Biochemist: The target is a four helix bundle protein from Candidatus Levybacteria, possibly one domain of a longer chain: MFRFRKFPVFQDSKRLHKEVIILTGNFPNKYYYLADQVRRSSLSVVLNIAEGSSKQSDKDFNRFIATALGSVDETITCIEIAKDLKLITEAKFSNFEKEYESVSKQLGGLSKYLKNRL

The starting binder is a nanobody, numbered sequentially rather than by an antibody scheme: QVQLVESGGGLVQTGDSLRLSCAASGRTRDLLMMGWFRQAPGKERELVAAIYPAVDVTYYADFAKGRFTISRDNAKNMLYLRMSSLKPEDTAVYYCAAFFLIRIGGGREEDEYWGQGTQVTVSS

Predicted structure:
């Protein structure tokens, strides 16, 4: 099984989810809602790539990629809110932003590829 | 079908630069991704850098960032990897790879194509 699992976007999204778990591990209890939200959204990126890759049609696959892209935006927004609340540093936010921007660009490339096959 | 032929490997010194080339022939339209991978003795093959042709987006493994540059010449069907500030740990066989998305029951023979590899050896 050497399909999409070998692609850097899938491996990076998995690694970034793990990094989100670590990032949010020290949040005060009153911000647990934000920790939970960003953990779920970062996992959603991974799961939608995986599920989309199993679909029979390019159209269905692309629908899951679009959902993954939305989850990237949600994840970045949650991390930005954490920065605004002083739960994380500007440097930490900037690093996550750069990493998820790379994920977003790669998913955009996959989406364009799928559309060109339709 | 796609055939990939790497060239440009060799023996170099720590700190040197080297450019690898990959000539692609055959059906190269509708590529999802092309990339360079490497395999050191006794280690698993690992991604070095990749490019998504449709959007000209590049990706680099952490060890390659700032030192290596992937590029593609669409007119010549060439993929390049320019490596600078080479270290002994960069010693490996470097492979060019091309990836197409397959479908379950889709009739494609392979979803990935690989070159034979080119050896890069960086002396300490």
């Amino acid at each position: 099984m050497f399909r999409f699992r070998k692609f850097p976007v899938f491996q990076d999204s998995k690694r970034l989810h793990k990094e989100v778990i670590i990032l949010t591990g020290n949040f005060p209890n009153k911000y647990y809602y934000l920790a939970d939200q960003v953990r779920r959204s970062s996992l959603s990126v991974v799961l939608n790539i995986a599920e989309g890759s199993s679909k029979q049609s390019d159209k269905d696959f692309n629908r899951f990629i679009a959902t993954a892209l939305g989850s990237v935006d949600e994840t970045i927004t949650c991390i930005e809110i954490a920065k605004d609340l002083k739960l994380i540093t500007e440097a930490k936010f900037s690093n996550f932003e750069k990493e998820y921007e790379s994920v977003s660009k790669q998913l955009g490339g996959l989406s364009k590829y799928l559309k060109n096959r339709l | 079908q796609v055939q990939l032929v790497e060239s440009g490997g060799g023996l170099v010194q720590t700190g040197d630069s080297l450019r690898l080339s990959c000539a692609a022939s055959g059906r190269t339209r509708d590529l999802l991704m092309m990339g360079w991978f490497r395999q050191a003795p006794g280690k698993e093959r690992e991604l070095v850098a990749a490019i998504y042709p449709a959007v000209d987006v590049t990706y680099y493994a952490d060890f390659a960032k700032g030192r290596f540059t992937i590029s593609r010449d669409n007119a010549k069907n060439m993929l390049y990897l320019r490596m600078s500030s080479l270290k002994p740990e960069d010693t490996a066989v470097y492979y060019c790879a091309a990836f197409f998305l397959i479908r379950i029951g889709g009739g494609r023979e392979e979803d990935e194509y690989w070159g034979q590899g080119t050896q890069v050896t960086v002396s300490s």

What is the site like?

Structural biologist: It is mostly helical, with loops at target M1, F7 and K55 to S57. It mixes hydrophobic residues such as F4, F61 and Y113 with polar and charged ones such as D12, D58 and Q106. All structures and outcomes here are computational predictions, untested by experiment.

Biochemist: The starting nanobody is our incumbent. What about V55L/L101I, in CDR2 and CDR3?

Structural biologist: The incumbent cannot be placed reliably on the target, so neither old residue has known partners. The mutant ranks lower. Its placement is uncertain too, and the two replacements cannot be judged separately.

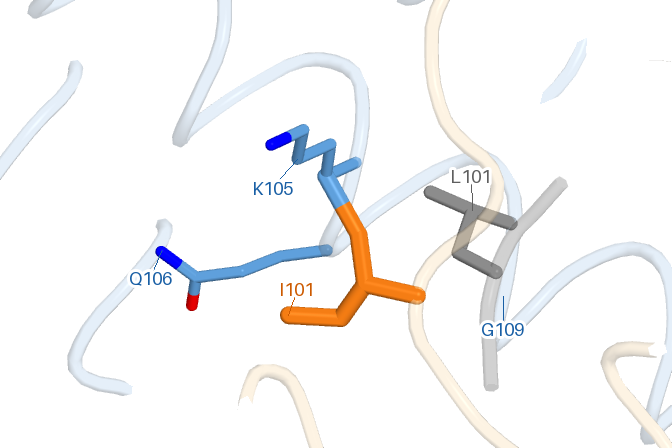
L101I near target K105, Q106 and G109, with the old binder overlaid on the new pose, the old side chain gray, the new one orange and target residues blue. Here and below, any dashes link polar atoms that lie close in one sampled model; the text follows the consensus of the predictions, so the two can differ.

Biochemist: And Y52S, in CDR2?

Structural biologist: The tyrosine has no assignable contacts, and swapping it for serine is predicted to impair binding. A large aromatic surface is lost, but with the pose still unresolved, I cannot say what it might have covered.

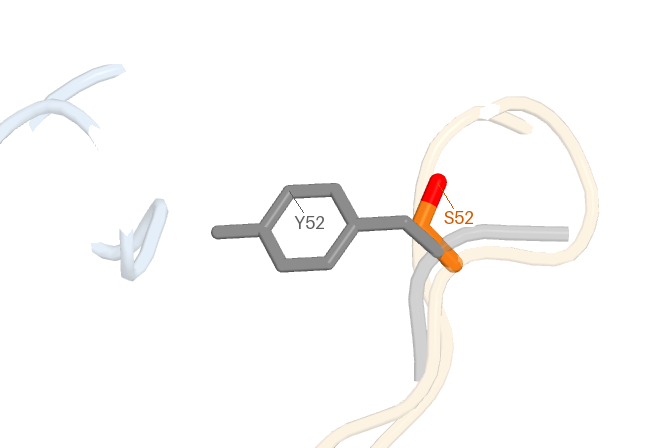
Y52S, with the old binder overlaid on the new pose and no target residue near enough to draw.

Biochemist: What does L101M do in CDR3?

Structural biologist: The leucine's partners are unknown, and the mutant underperforms in silico. Methionine is also hydrophobic, though unbranched and more flexible. No dependable pose emerges to explain the difference.

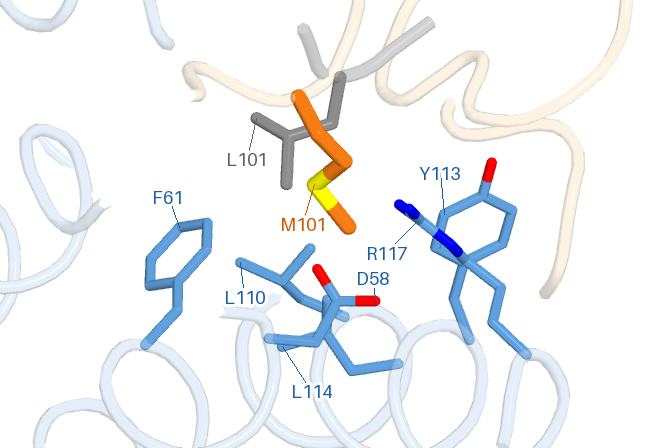
L101M with target D58, F61, L110, Y113, L114 and R117.

Biochemist: Y59R puts a positive charge in CDR2. How does it fare?

Structural biologist: This tyrosine is likewise unplaced. Arginine is predicted to destabilize the complex, and the docking remains too uncertain to blame either the added charge or the missing ring.

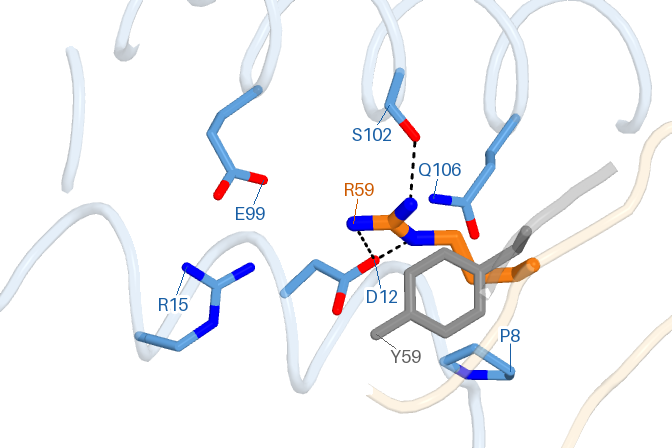
Y59R with target P8, D12, R15, E99, S102 and Q106.

Biochemist: What about I102S, in CDR3?

Structural biologist: No contacts can be assigned to the isoleucine. The mutant ranks about level with the incumbent, which stays. With neither one reliably docked, that says little about the position.

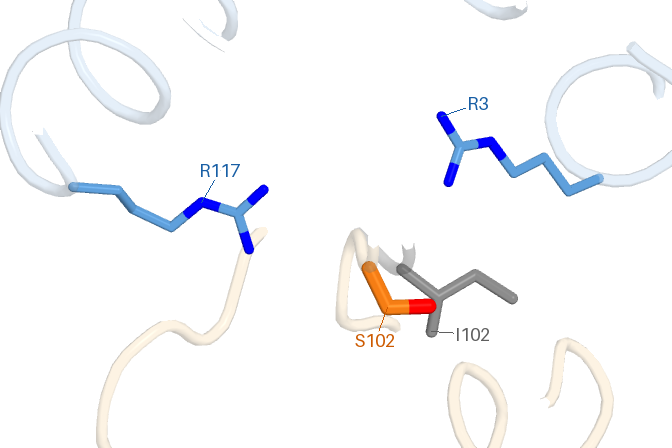
I102S with target R3 and R117.

Biochemist: And A54V, in CDR2?

Structural biologist: The alanine's neighbors on the target are unknown. Valine is predicted to impair binding. It adds bulk beside the backbone, but there is no trustworthy pose in which to look for crowding.

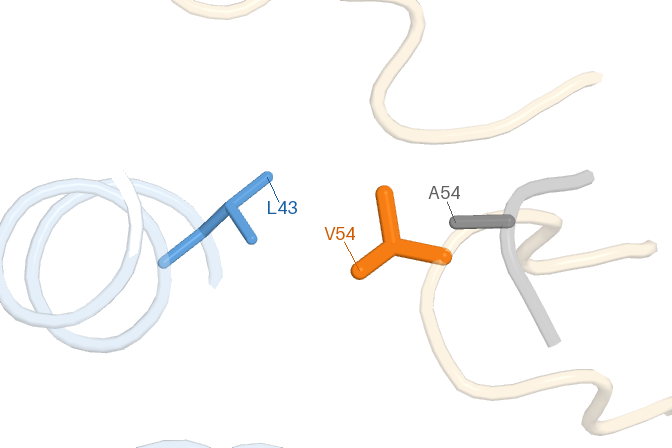
A54V near target L43, with the old binder overlaid on the new pose.

Biochemist: D30R/F99L reverses a charge in CDR1 and removes a ring in CDR3. What happens?

Structural biologist: Neither old residue has a defined contact, and the pair ranks lower. The binder still has no settled position, and either replacement could be responsible.

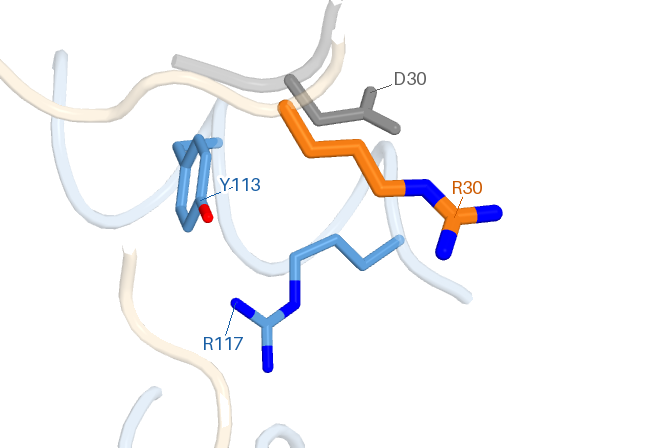
D30R with target Y113 and R117.

Biochemist: What about L101G?

Structural biologist: The leucine is still unplaced, and removing its side chain is predicted to destabilize the complex. Glycine offers little hydrophobic surface and loosens a loop, but without a reliable structure those are only possibilities.

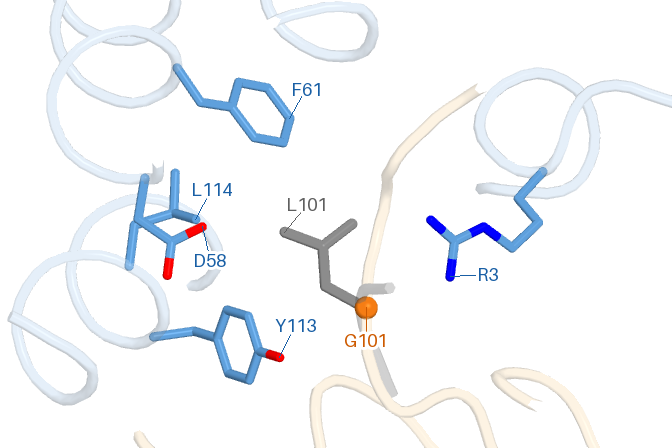
L101G with target R3, D58, F61, Y113 and L114.

Biochemist: And L31I, in CDR1?

Structural biologist: This leucine has no identifiable partner either. The mutant outperforms the incumbent in silico by a wide margin and takes its place. The binder now docks with confidence, yet I31 only grazes target Y113, too little to explain the gain. Isoleucine branches closer to the backbone, so perhaps it favors a CDR1 shape that suits the site.

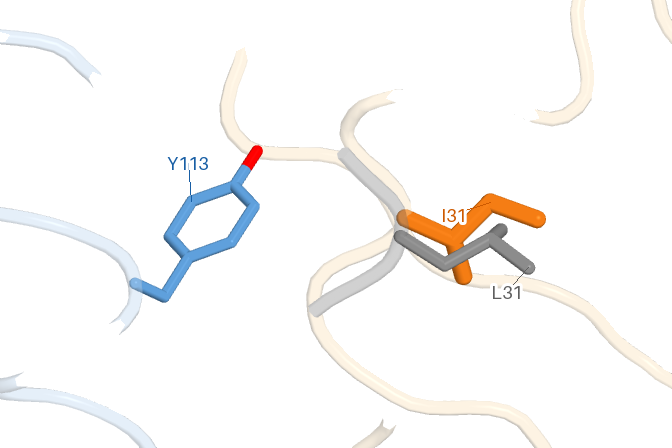
L31I with target Y113.

Biochemist: With I31 in place, what does R108M/E110G do in CDR3?

Structural biologist: Neither charged residue keeps a consistent contact with the target. The pair is predicted to stabilize the complex and becomes the incumbent. Binder M108 rests against target S53 and F61 and forms a backbone-to-backbone hydrogen bond with S53, while binder G110 forms one with target F2. Methionine plausibly suits the aromatic F61, and glycine may let the loop bend closer, but neither can take sole credit.

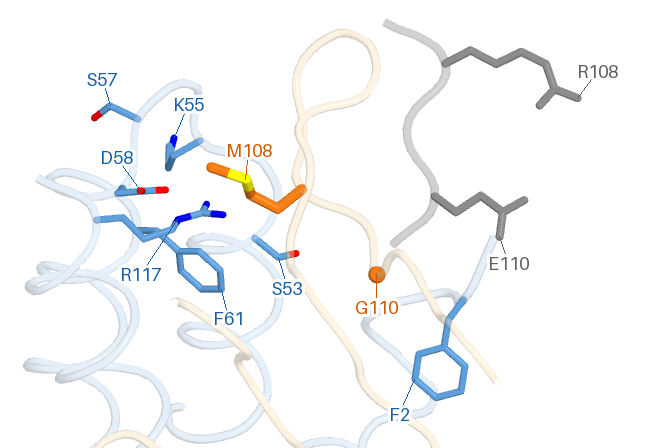
R108M/E110G with target F2, S53, D58 and F61 among the residues drawn, and the old binder overlaid on the new pose.

Biochemist: What about F99L/E109D, both in CDR3?

Structural biologist: Binder F99 lies against target F2, and binder E109 hydrogen-bonds to the backbone of target F4. The ranking is essentially unchanged, so the incumbent stays. The leucine touches target F2 and F7, while the shorter aspartate loses the hydrogen bond and meets target M1. Gains and losses may cancel, or these contacts may matter little.

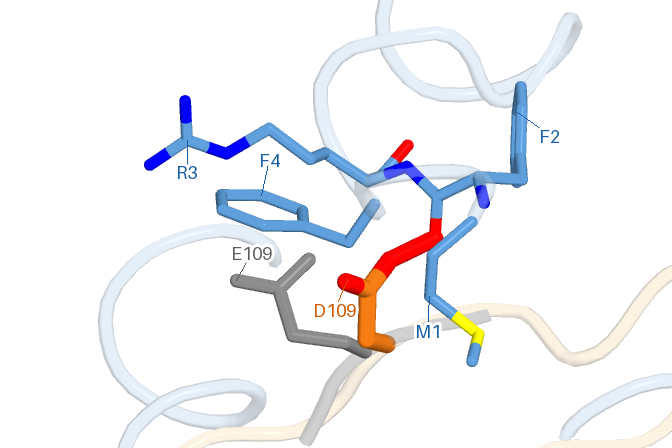
E109D with target M1, F2, R3 and F4.

Biochemist: And L101H?

Structural biologist: Binder L101 now sits among target F4, F61 and Y113, with backbone hydrogen bonds to target Y113 and R117. Histidine is predicted to impair binding severely, and the binder can no longer be placed reliably. A flat, polar ring is probably a poor substitute for leucine in this hydrophobic cluster.

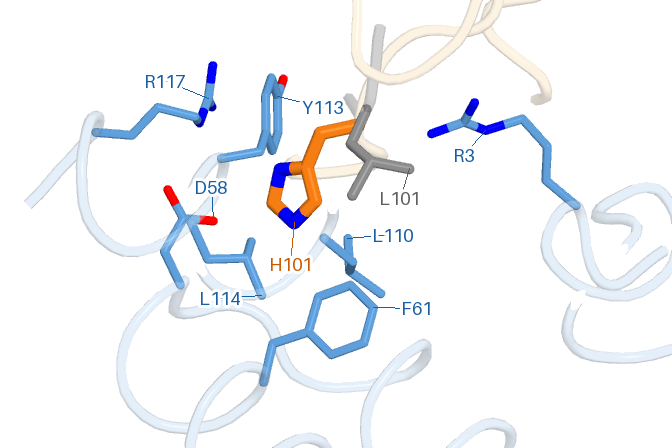
L101H with target R3, D58, F61, L110, Y113, L114 and R117.

Biochemist: How does L101M fare in this background?

Structural biologist: It replaces the same leucine among those target aromatics, and it ranks lower. Methionine keeps the backbone hydrogen bonds and the contacts with target F61 and Y113, but trades F4 for L114. Hydrophobicity alone seems insufficient. Since every mutant altering this position ranks lower, I infer that leucine's particular shape matters.

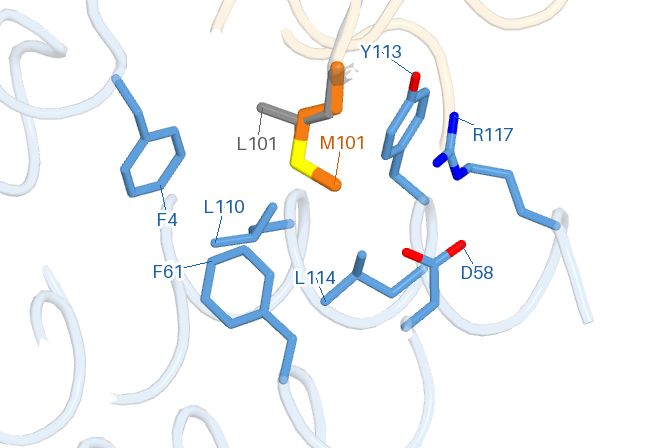
L101M with target F4, D58, F61, L110, Y113, L114 and R117.

Biochemist: What about V55N, in CDR2?

Structural biologist: The valine leans on target G109 and K112. Asparagine is predicted to improve binding, making this the new incumbent. It stays against G109 and hydrogen-bonds to the backbone of target K105. Nearby, binder A54 gains a backbone hydrogen bond to target K112 and a contact with Y113, and binder V57 reaches target Q106. The amide can make a bond that neither valine nor leucine side chains can, which may seat CDR2 more closely along the helix.

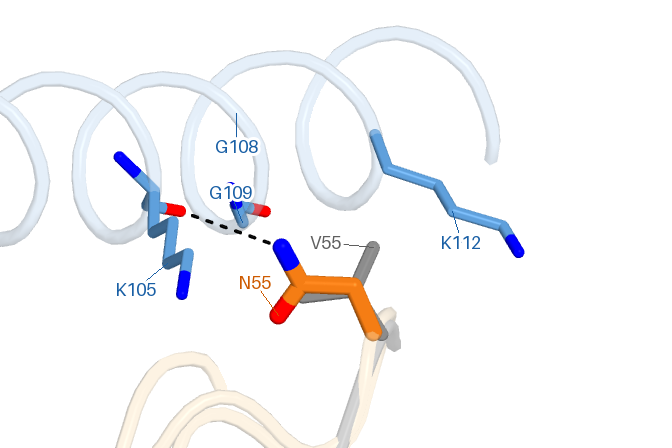
V55N with target K105, G108, G109 and K112.

Biochemist: And E109V, in CDR3?

Structural biologist: In the current incumbent, the glutamate rests against target M1. Valine leaves the ranking about where it is and is not kept. It touches M1 as well, suggesting that this contact needs no negative charge.

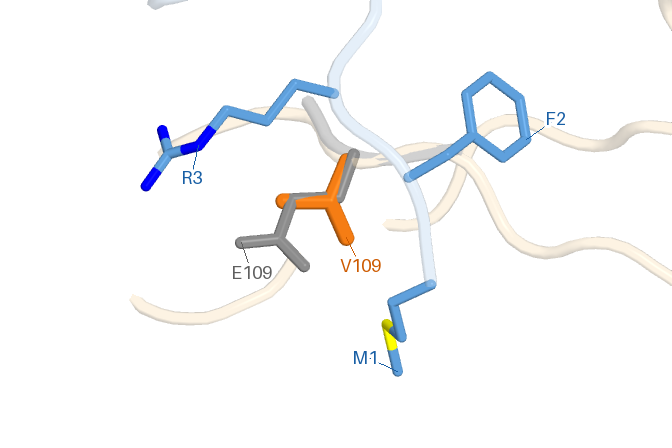
E109V with target M1, F2 and R3.

Biochemist: What does Y59M/G107S do, across CDR2 and CDR3?

Structural biologist: Binder Y59 contacts target P8, D12 and Q106 and hydrogen-bonds to D12, while binder G107 just brushes target S53, S54 and K55. The mutant underperforms in silico. Methionine keeps P8 and Q106 but loses D12, and the serine has no lasting contact.

The interface also shifts elsewhere. Binder L101 trades target F61 for F4, binder V57 leaves target Q106, and binder M108 leaves target D58. Binder R103 gains a contact with target S57 and a hydrogen bond to the K55 backbone. Losing the tyrosine's hydrogen bond is a plausible cost, but the serine may also disturb CDR3.

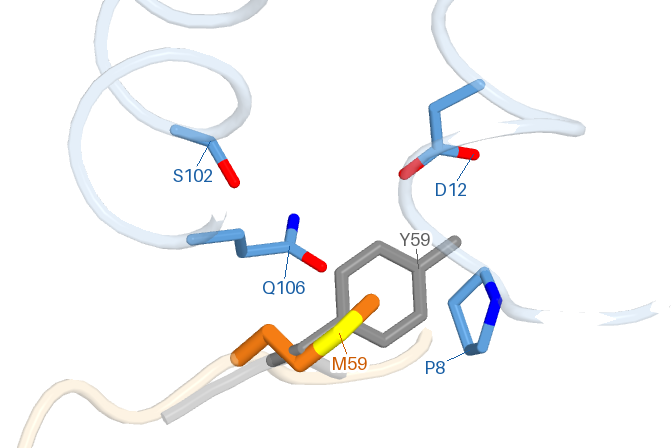
Y59M with target P8, D12, S102 and Q106.

Biochemist: And L32M/G110R, in CDR1 and CDR3?

Structural biologist: Binder L32 nestles against target F7, L110 and Y113, while binder G110 no longer holds a consistent contact. The pair makes no clear difference to the ranking, and the incumbent stays. Methionine keeps the leucine's partners and adds target F4, the arginine finds no regular partner, and binder E109 loses target M1. Both replacements appear tolerated, unless opposing effects cancel.

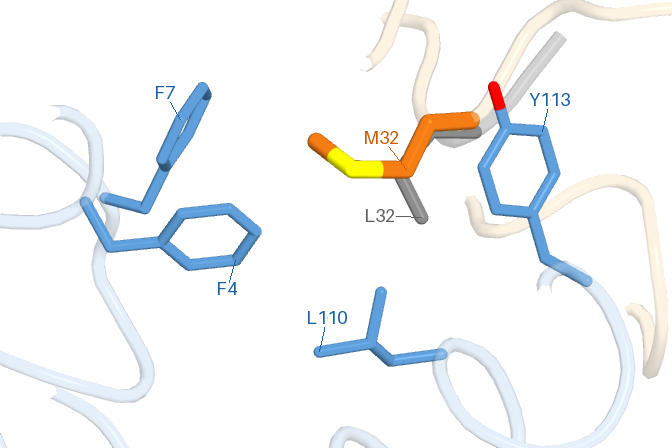
L32M with target F4, F7, L110 and Y113.

Biochemist: Which design comes out best overall?

Structural biologist: The one carrying L31I/V55N/R108M/E110G. It ranks far above the start and has a confidently predicted interface. Its sequence is: QVQLVESGGGLVQTGDSLRLSCAASGRTRDILMMGWFRQAPGKERELVAAIYPANDVTYYADFAKGRFTISRDNAKNMLYLRMSSLKPEDTAVYYCAAFFLIRIGGGMEGDEYWGQGTQVTVSS

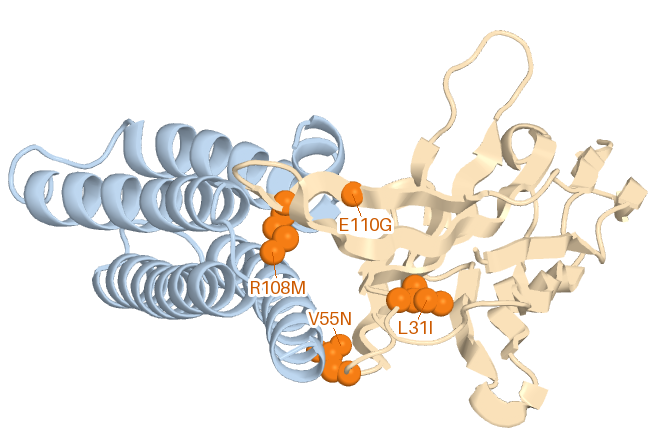
The whole final complex, with the target pale blue, the binder pale orange and side chains that differ from the start as orange spheres.

Biochemist: So what does this target want from a binder?

Structural biologist: The predictions favor hydrophobic side chains over its aromatic residues. Binder L101 meets target F61 and Y113, with backbone hydrogen bonds to Y113 and R117. Binder L32 covers target F7, L110 and Y113, binder F99 adds to the cover on F7, and binder M108 adjoins target F61. Isoleucine is favored at binder position 31, probably for an indirect reason.

Around that patch, they favor polar groups with specific partners. Binder N55 hydrogen-bonds to the target K105 backbone, binder Y52 to target Q106, and binder Y59 to target D12. Binder R103 forms a salt bridge with target D58, though no mutant tests it. Binder positions 109 and 110 look more permissive.

The predictions argue most strongly against histidine at binder position 101, and also against methionine there. With less structural support, they disfavor glycine at 101, valine at 54 and replacing the tyrosines at 52 and 59.